Engineer: An exposed phenylalanine on a strand sits in the middle of this site, flanked by charged residues. The target is a YbjN domain-containing protein from Fournierella, possibly just one domain of it, and the binder is a nanobody.

Target: MFFFKKEDPPPPRREYFGTGQTTRQRVFRMVADRLEALGYQCSKNPEEFFLFFPVERAAGRYDIIWRVTDKHVTVVTLSPFTVSGCPREDVVLLCSLANARLLNGTFYADPEGDRVMVSVTQRVFSTLQFGEKTIDYLLETLLARLDCRYMRSLESLCKGYTTLAQELDKLNGEG

Starting nanobody: EVQLVESGGGLVQAGGSLRLSCVASGIILKDHVLAWYRQPPGNERDWVATIWVSLIDYADSVKGRFTVSRDNAKNTLYLQMNSLEPEDTATYYCWDYQSKIWGQGTLVTVSS

Computed backbone of the complex, before any changes:
Amino acid sequence: MFFFKKEDPPPPRREYFGTGQTTRQRVFRMVADRLEALGYQCSKNPEEFFLFFPVERAAGRYDIIWRVTDKHVTVVTLSPFTVSGCPREDVVLLCSLANARLLNGTFYADPEGDRVMVSVTQRVFSTLQFGEKTIDYLLETLLARLDCRYMRSLESLCKGYTTLAQELDKLNGEG
Amino acid sequence: EVQLVESGGGLVQAGGSLRLSCVASGIILKDHVLAWYRQPPGNERDWVATIWVSLIDYADSVKGRFTVSRDNAKNTLYLQMNSLEPEDTATYYCWDYQSKIWGQGTLVTVSS
Repeated sequence: MFFFKKEDPPPPRREYFGTGQTTRQRVFRMVADRLEALGYQCSKNPEEFFLFFPVERAAGRYDIIWRVTDKHVTVVTLSPFTVSGCPREDVVLLCSLANARLLNGTFYADPEGDRVMVSVTQRVFSTLQFGEKTIDYLLETLLARLDCRYMRSLESLCKGYTTLAQELDKLNGEG
Repeated sequence: EVQLVESGGGLVQAGGSLRLSCVASGIILKDHVLAWYRQPPGNERDWVATIWVSLIDYADSVKGRFTVSRDNAKNTLYLQMNSLEPEDTATYYCWDYQSKIWGQGTLVTVSS
């Protein structure tokens, strides 16, 4: 019984216009190359403009997903803990608090599921304005959010260790 | 064991609509990067759309006509296909990026 296909999906044959790579294709290659140079073993398909790799952080294992569109680069992940045992409104409130206080690195309740979602997005105007420092910034910002006080509060609340009131006191008080 | 099972294919006339389903077992579908691909007769597989959570990308050839959605309670991915053209004739597959599993495919035939 065979459960796994070993090949990535084939690239689209003729969806590309012109003789050179698009900006989107160049940006994706730059992201993939930089992440591999940093030592990440990425699962990727250039045709899908997605790649991902796992990391281990304080709350557990995260799959870090990079998504390249025509105009943006987004790095995004889901929490390894669920929010199903916690009122969704409490999660939304903590995410809203985090978002009100952080410049980049957005927290939100997954609208289709039961996990906290974190993303960092950058507009890309051209490859002249996009490079390794931008890629490093996006990655480092996302990773910092996984271990920050807001993520710790979300984990504690969702695992039943604390109440919303207790977490709000921590985050609004001496923290 | 991970399985993806497509259904809903069939014969439809040009301009018509069809909804494909991909039922997953062995994974929690909402946590995965999923894609629809299609293989026209005698051709290679072409990418159609990718979904992760609420983030969705479409191939240019289907934008505005096809919509991906998900029912988490049924662990099912959908592809709503509107304004179908004969060029949409293909076997449609769902793909799970994390497990690297294809479904068996469902055939869509669009007559003129």

What holds them together?

Analyst: The structures are modelled, and every effect on binding is a computed judgement, not a measurement. Numbering is sequential along each chain, not by antibody convention. That phenylalanine is target F50, touched by binder V33 and T50. Binder W52 lies across a largely hydrophobic strand surface, while K30, D31 and D57 pair with target D114, R115 and R24.

Engineer: What does Y97R/Q98N do in CDR3?

Analyst: It is predicted to stabilize the complex and becomes the baseline. Y97 rested against target S43, E48 and F52. Arginine instead hydrogen-bonds to the S43 backbone and forms a salt bridge with E48, while the shorter N98 loosens its contact with target F52. The charge pairing may help, but the mutations are not separated.

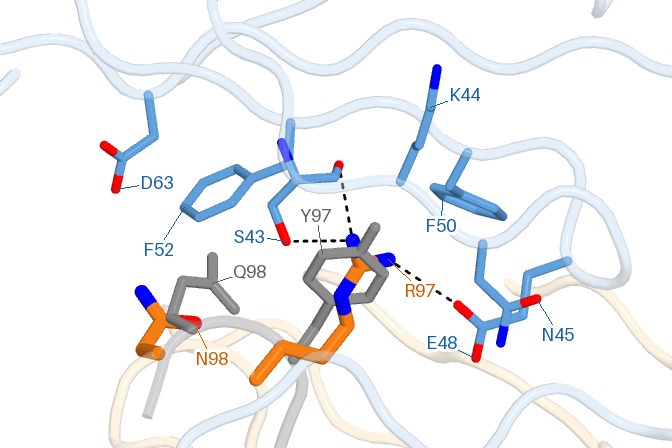
Y97R/Q98N near target S43, E48 and F52, with old side chains gray, new ones orange and target residues blue. The close-ups each come from a single predicted structure, whose polar contacts are dashed; the text follows the consensus of the predictions, so the two can differ.

Engineer: And K30H/A35N in CDR1?

Analyst: Computed binding drops sharply, and the binder cannot be placed reliably. K30 had a salt bridge with target D114, which a mostly neutral histidine would struggle to keep. A35 only grazed target E48. Either mutation could be responsible.

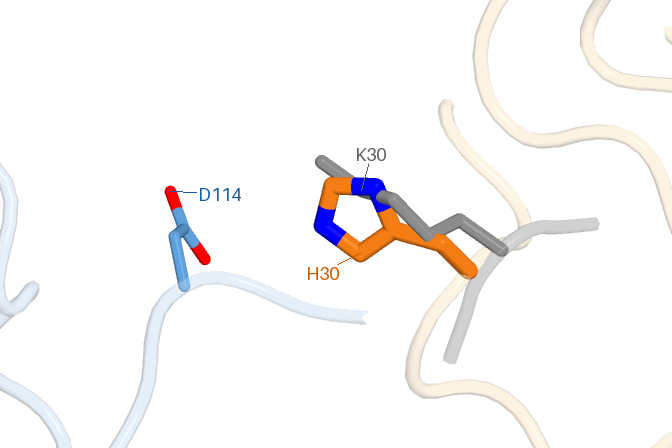
K30H beside target D114.

Engineer: What about V33F in CDR1 with W52L in CDR2?

Analyst: They are predicted to destabilize the complex greatly, leaving its arrangement uncertain. V33 just reached target I65, whereas W52 covered I65, V76, T77 and L78. Leucine probably cannot replace that broad ring, though the bulkier F33 may contribute.

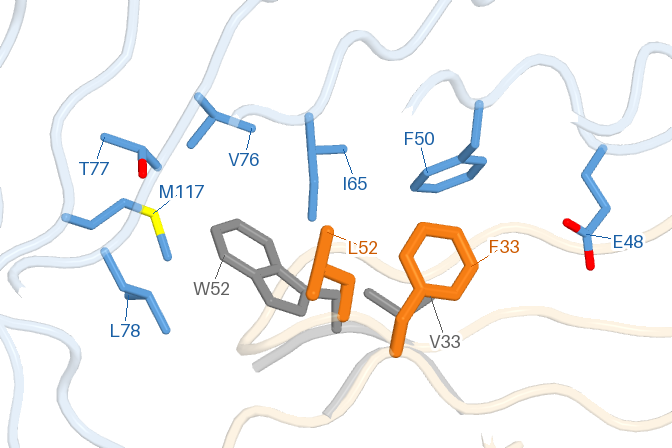
V33F/W52L laid onto the earlier design's pose, near target F50, I65, V76 and L78.

Engineer: How does D31Y in CDR1 fare with R97Y?

Analyst: Computed binding goes down. Y31 trades the salt bridge with target R115 for hydrogen bonds to D114 and R115. Y97 gives up target S43 and E48 to hydrogen-bond with N45 and lean against F50 and F52. The new contacts apparently do not compensate for the old.

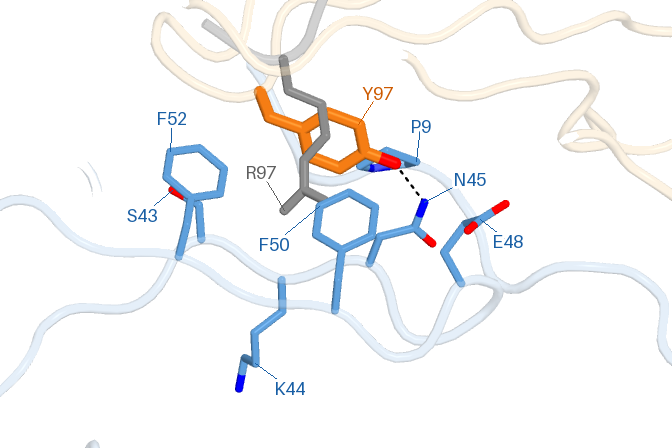
R97Y among target N45, E48, F50 and F52.

Engineer: Suppose we take W52L/V53A/N98Y, across CDR2 and CDR3.

Analyst: Computed binding falls steeply, with no dependable placement. Both CDR2 side chains shrink, including V53, which sat against target L78 and M117. N98 had only skimmed target F52 and D63. Lost hydrophobic coverage is a plausible cause.

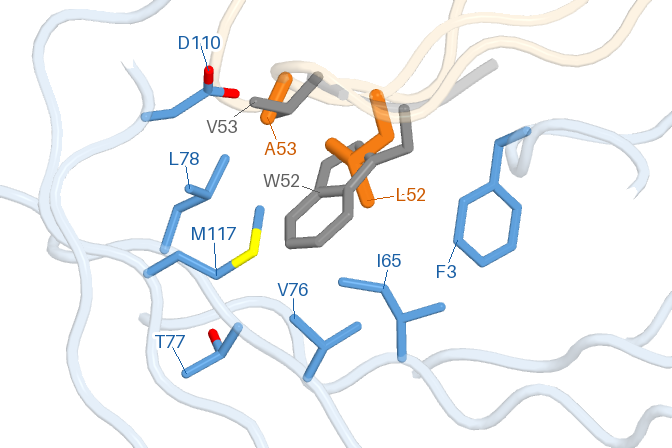
W52L/V53A near target I65, V76, L78 and M117.

Engineer: What of V33A with T50S in CDR2?

Analyst: This pair is predicted to destabilize the complex severely, and the geometry is unresolved. T50 hydrogen-bonded to target E48 and touched F50. Serine keeps the hydroxyl but lacks the methyl, and alanine would retreat from target I65, so the centre may be left underfilled.

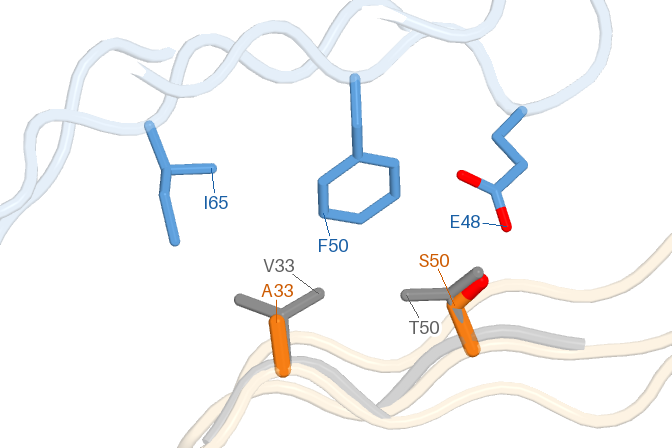
V33A/T50S laid onto the earlier design's pose, near target E48, F50 and I65.

Engineer: And W52L/V53A/R97Y?

Analyst: Computed binding goes far down, again without a trustworthy structure. This variant trims the side chains covering target L78 and removes the arginine paired with target E48. W52L is common to three large losses, which makes it a suspect, though it never appears alone.

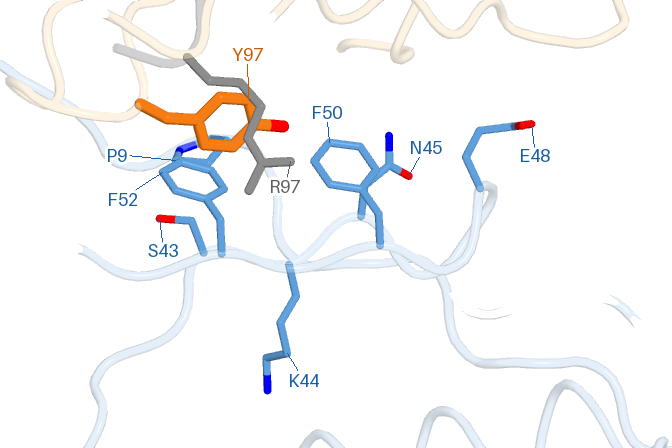
R97Y near target S43, E48 and F52.

Engineer: What happens with I28K/D31Y/R97S, in CDR1 and CDR3?

Analyst: Computed binding goes up, and this becomes the baseline. Position 28 makes no lasting contact either way. Y31 stays against target L78 and R115, replacing the salt bridge with a hydrogen bond to D114. S97 gives up target S43 and E48 and settles against F52, as does binder N98. So the arginine is dispensable, and the earlier D31Y/R97Y loss may reflect tyrosine at 97.

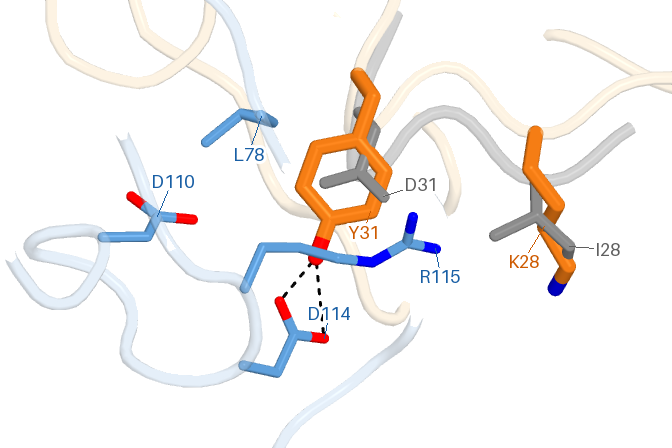
I28K/D31Y with target L78, D114 and R115.

Engineer: How about D57E in CDR2 and W95Y in CDR3?

Analyst: Computed binding holds about level, so neither is kept. The binder repositions, but the longer E57 preserves salt bridges with target R24 and R67 and contact with F50. Position 95 loses only a faint touch on target E48. Either acid seems to suit those arginines.

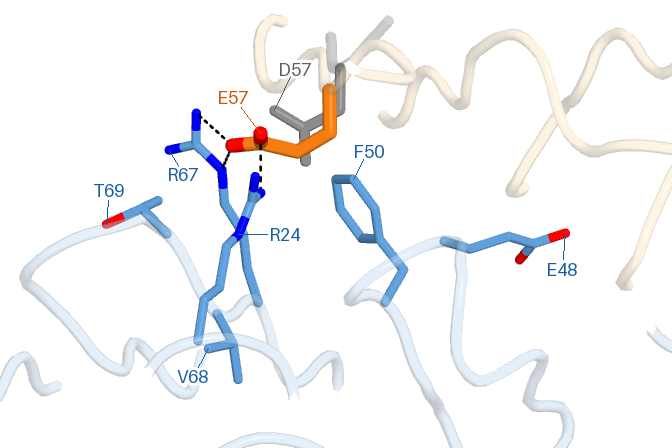
D57E beside target R24, F50 and R67.

Engineer: And V33W with L55Q in CDR2?

Analyst: Predicted stability is essentially unchanged, and the baseline stays. Tryptophan leaves target F52 for F50, I65 and R67, and hydrogen-bonds to E48. Q55 exchanges leucine's contacts with target F50 and R67 for a hydrogen bond to R67. The binder moves and its T50 loses target F50, so gains and losses may cancel.

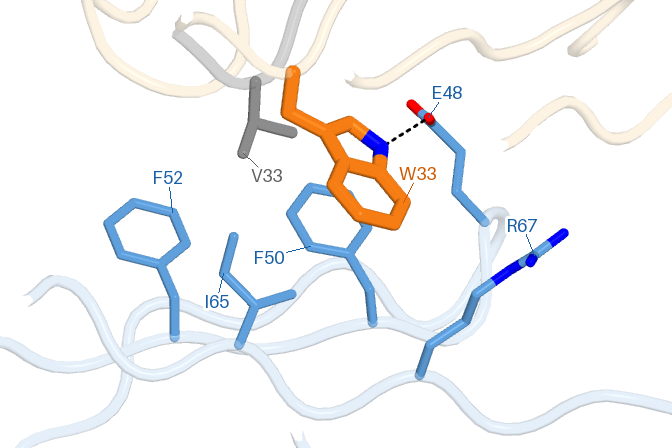
V33W among target E48, F50, I65 and R67.

Engineer: What does K30N/V53A give?

Analyst: It is predicted to stabilize the complex and is carried forward. N30 drops the salt bridge with target D114 and only brushes that loop. A53, like valine, lightly touches target L78, D110 and M117, and now E112 too. Binder framework N72 gains a hydrogen bond to the target E112 backbone, so smaller residues may let the loop sit closer. Neither K30 nor V53 appears essential.

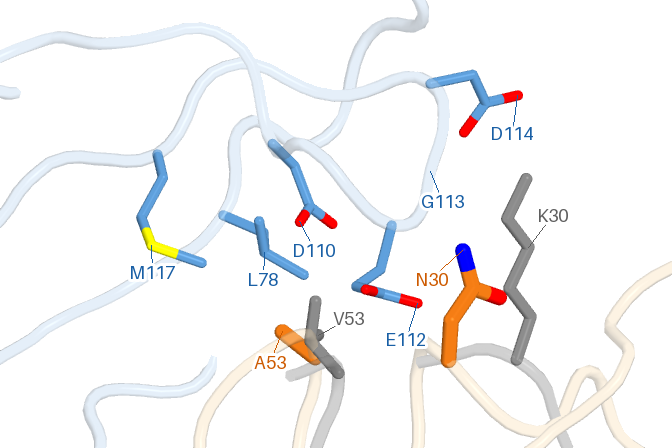
K30N/V53A near target L78, E112, D114 and M117.

Engineer: What about V33H with S99R in CDR3?

Analyst: Computed binding goes down. H33 moves from target F52 to F50 and I65, while position 99 stays clear of the target. The binder settles differently: its T50 and D57 lose target F50, and Y31 loses a hydrogen bond to target R115. A polar ring may fit this hydrophobic centre poorly.

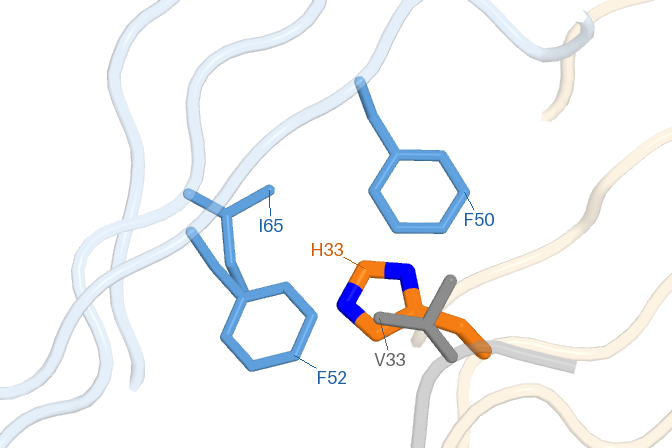
V33H near target F50, F52 and I65.

Engineer: And V33H/T50N/L55I?

Analyst: The trio is predicted to destabilize the complex. H33 again meets target F50 and I65. N50 keeps the hydrogen bond to target E48 but leaves F50, and I55 turns from F50 toward V76 and M117. In the altered arrangement, binder I56 loses its backbone hydrogen bond to target R67. Thinner coverage of target F50 may contribute.

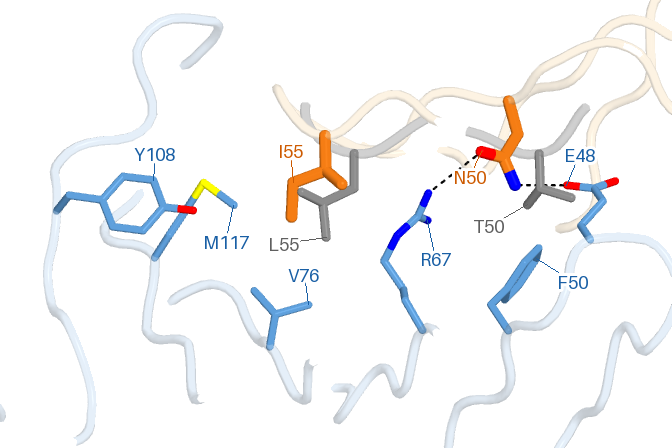
T50N/L55I near target E48, F50, R67 and V76.

Engineer: How does V33H/W52F compare?

Analyst: Computed binding declines. Of tryptophan's partners, the smaller phenylalanine keeps target I65 and L78 but loses V76, T77 and M117. H33 leaves target F52 as before and the binder is displaced, so the ring change cannot take sole blame.

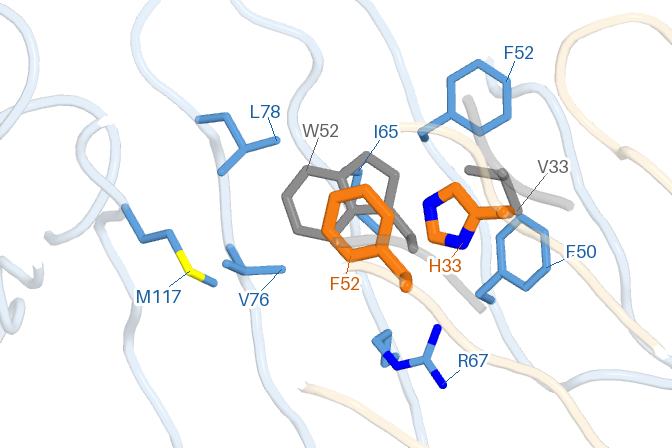
V33H/W52F near target F50, I65, L78 and M117.

Engineer: What about V33H with S54W in CDR2?

Analyst: Computed binding falls a long way. S54 lay against target E112, whereas tryptophan reaches L78, D110 and M117. H33 contacts target F50, F52 and I65. The binder moves, and its N72 loses the bond to target E112, suggesting that bulk at 54 pushes the loop away.

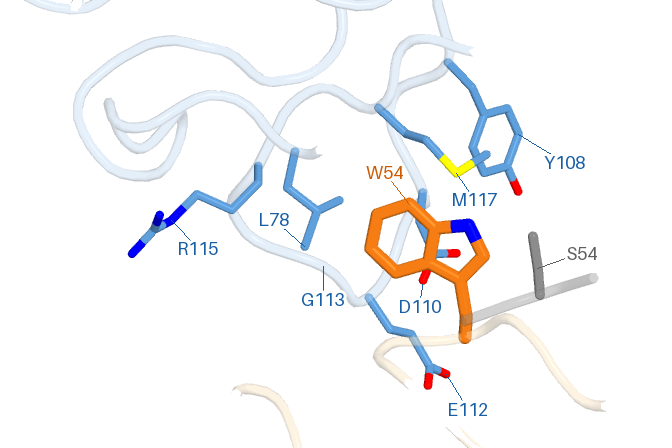
S54W near target L78, D110, E112 and M117.

Engineer: And S54W/W95F?

Analyst: They are predicted to destabilize the complex strongly. W54 leaves target E112 for Y108 and M117, and binder Y31 and T50 lose hydrogen bonds to target R115 and E48. Position 95 has no stable contact before or after, making the shared S54W the likelier cause.

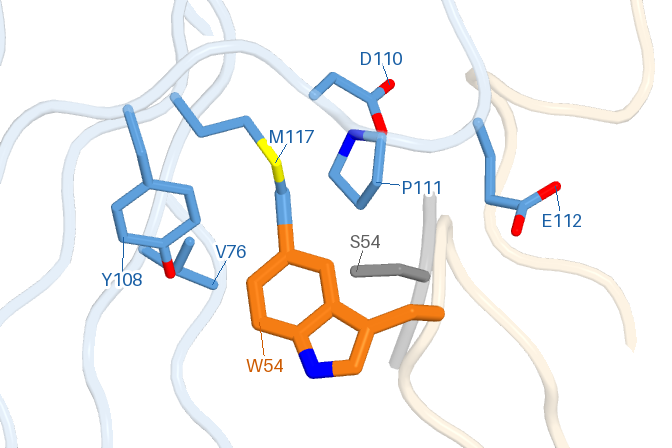
S54W near target Y108, E112 and M117.

Engineer: What does Y31D/S54L do?

Analyst: Computed binding goes down. D31 regains the salt bridge with target R115 but gives up tyrosine's hydrogen bonds to D114 and R115. Binder K28 now lies near R115, which may repel it. L54 keeps target E112 and adds P111 and M117, yet its bulk may also be unwelcome.

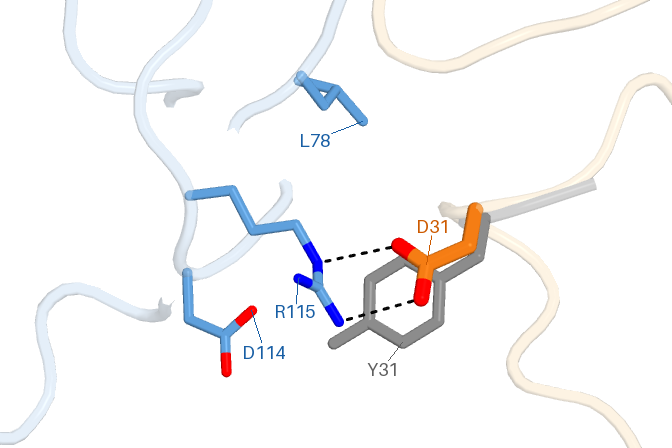
Y31D near target L78, D114 and R115.

Engineer: And V33H/W52F/A53V?

Analyst: The variant is predicted to destabilize the complex. Valine makes firmer contact with target L78, D110 and M117, but the binder's F52 lacks tryptophan's reach to target T77 and M117. H33 leaves target F52 for F50, which binder T50 and D57 lose as the binder repositions. The larger residue at 53 does not rescue the pair.

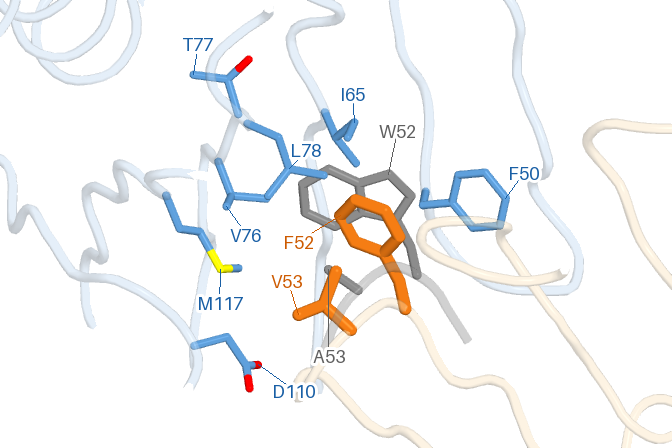
W52F/A53V near target I65, V76, L78 and M117.

Engineer: Which design comes out best overall?

Analyst: The one carrying I28K/K30N/D31Y/V53A/Y97S/Q98N. Its computed binding is far above the start, although confidence in the modelled interface is only moderate.

Final nanobody: EVQLVESGGGLVQAGGSLRLSCVASGIKLNYHVLAWYRQPPGNERDWVATIWASLIDYADSVKGRFTVSRDNAKNTLYLQMNSLEPEDTATYYCWDSNSKIWGQGTLVTVSS

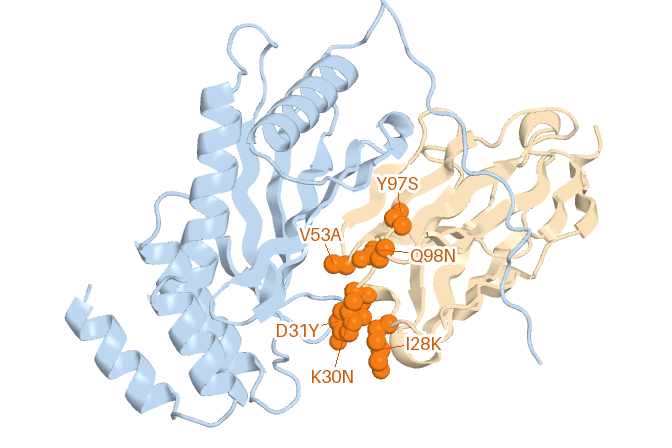
The final complex, with the target pale blue, the binder pale orange and side chains that differ from the start as orange spheres.

Engineer: So what does this target want from a binder?

Analyst: The predictions favor a broad tryptophan at binder 52, covering target I65, V76, T77, L78 and M117. Around target F50 and F52, they favor binder V33, L55 and T50, whose hydroxyl also reaches target E48. An acid at 57 suits target R24, and the I56 backbone bonds to target R67.

Beside the target's acidic loop, they favor small N30, A53 and S54, with Y31 bonding to target D114 and R115. Compact, polar S97 and N98 fit against target F52. The unmutated framework residues Y37 and W47 meet target E48, while R45 and W102 rest on its proline stretch.

The predictions argue against shrinking W52, adding bulk at 54, putting histidine at 33, or trimming 33 and 50 together. Since the mutations all come in combinations, each single-position preference remains an inference.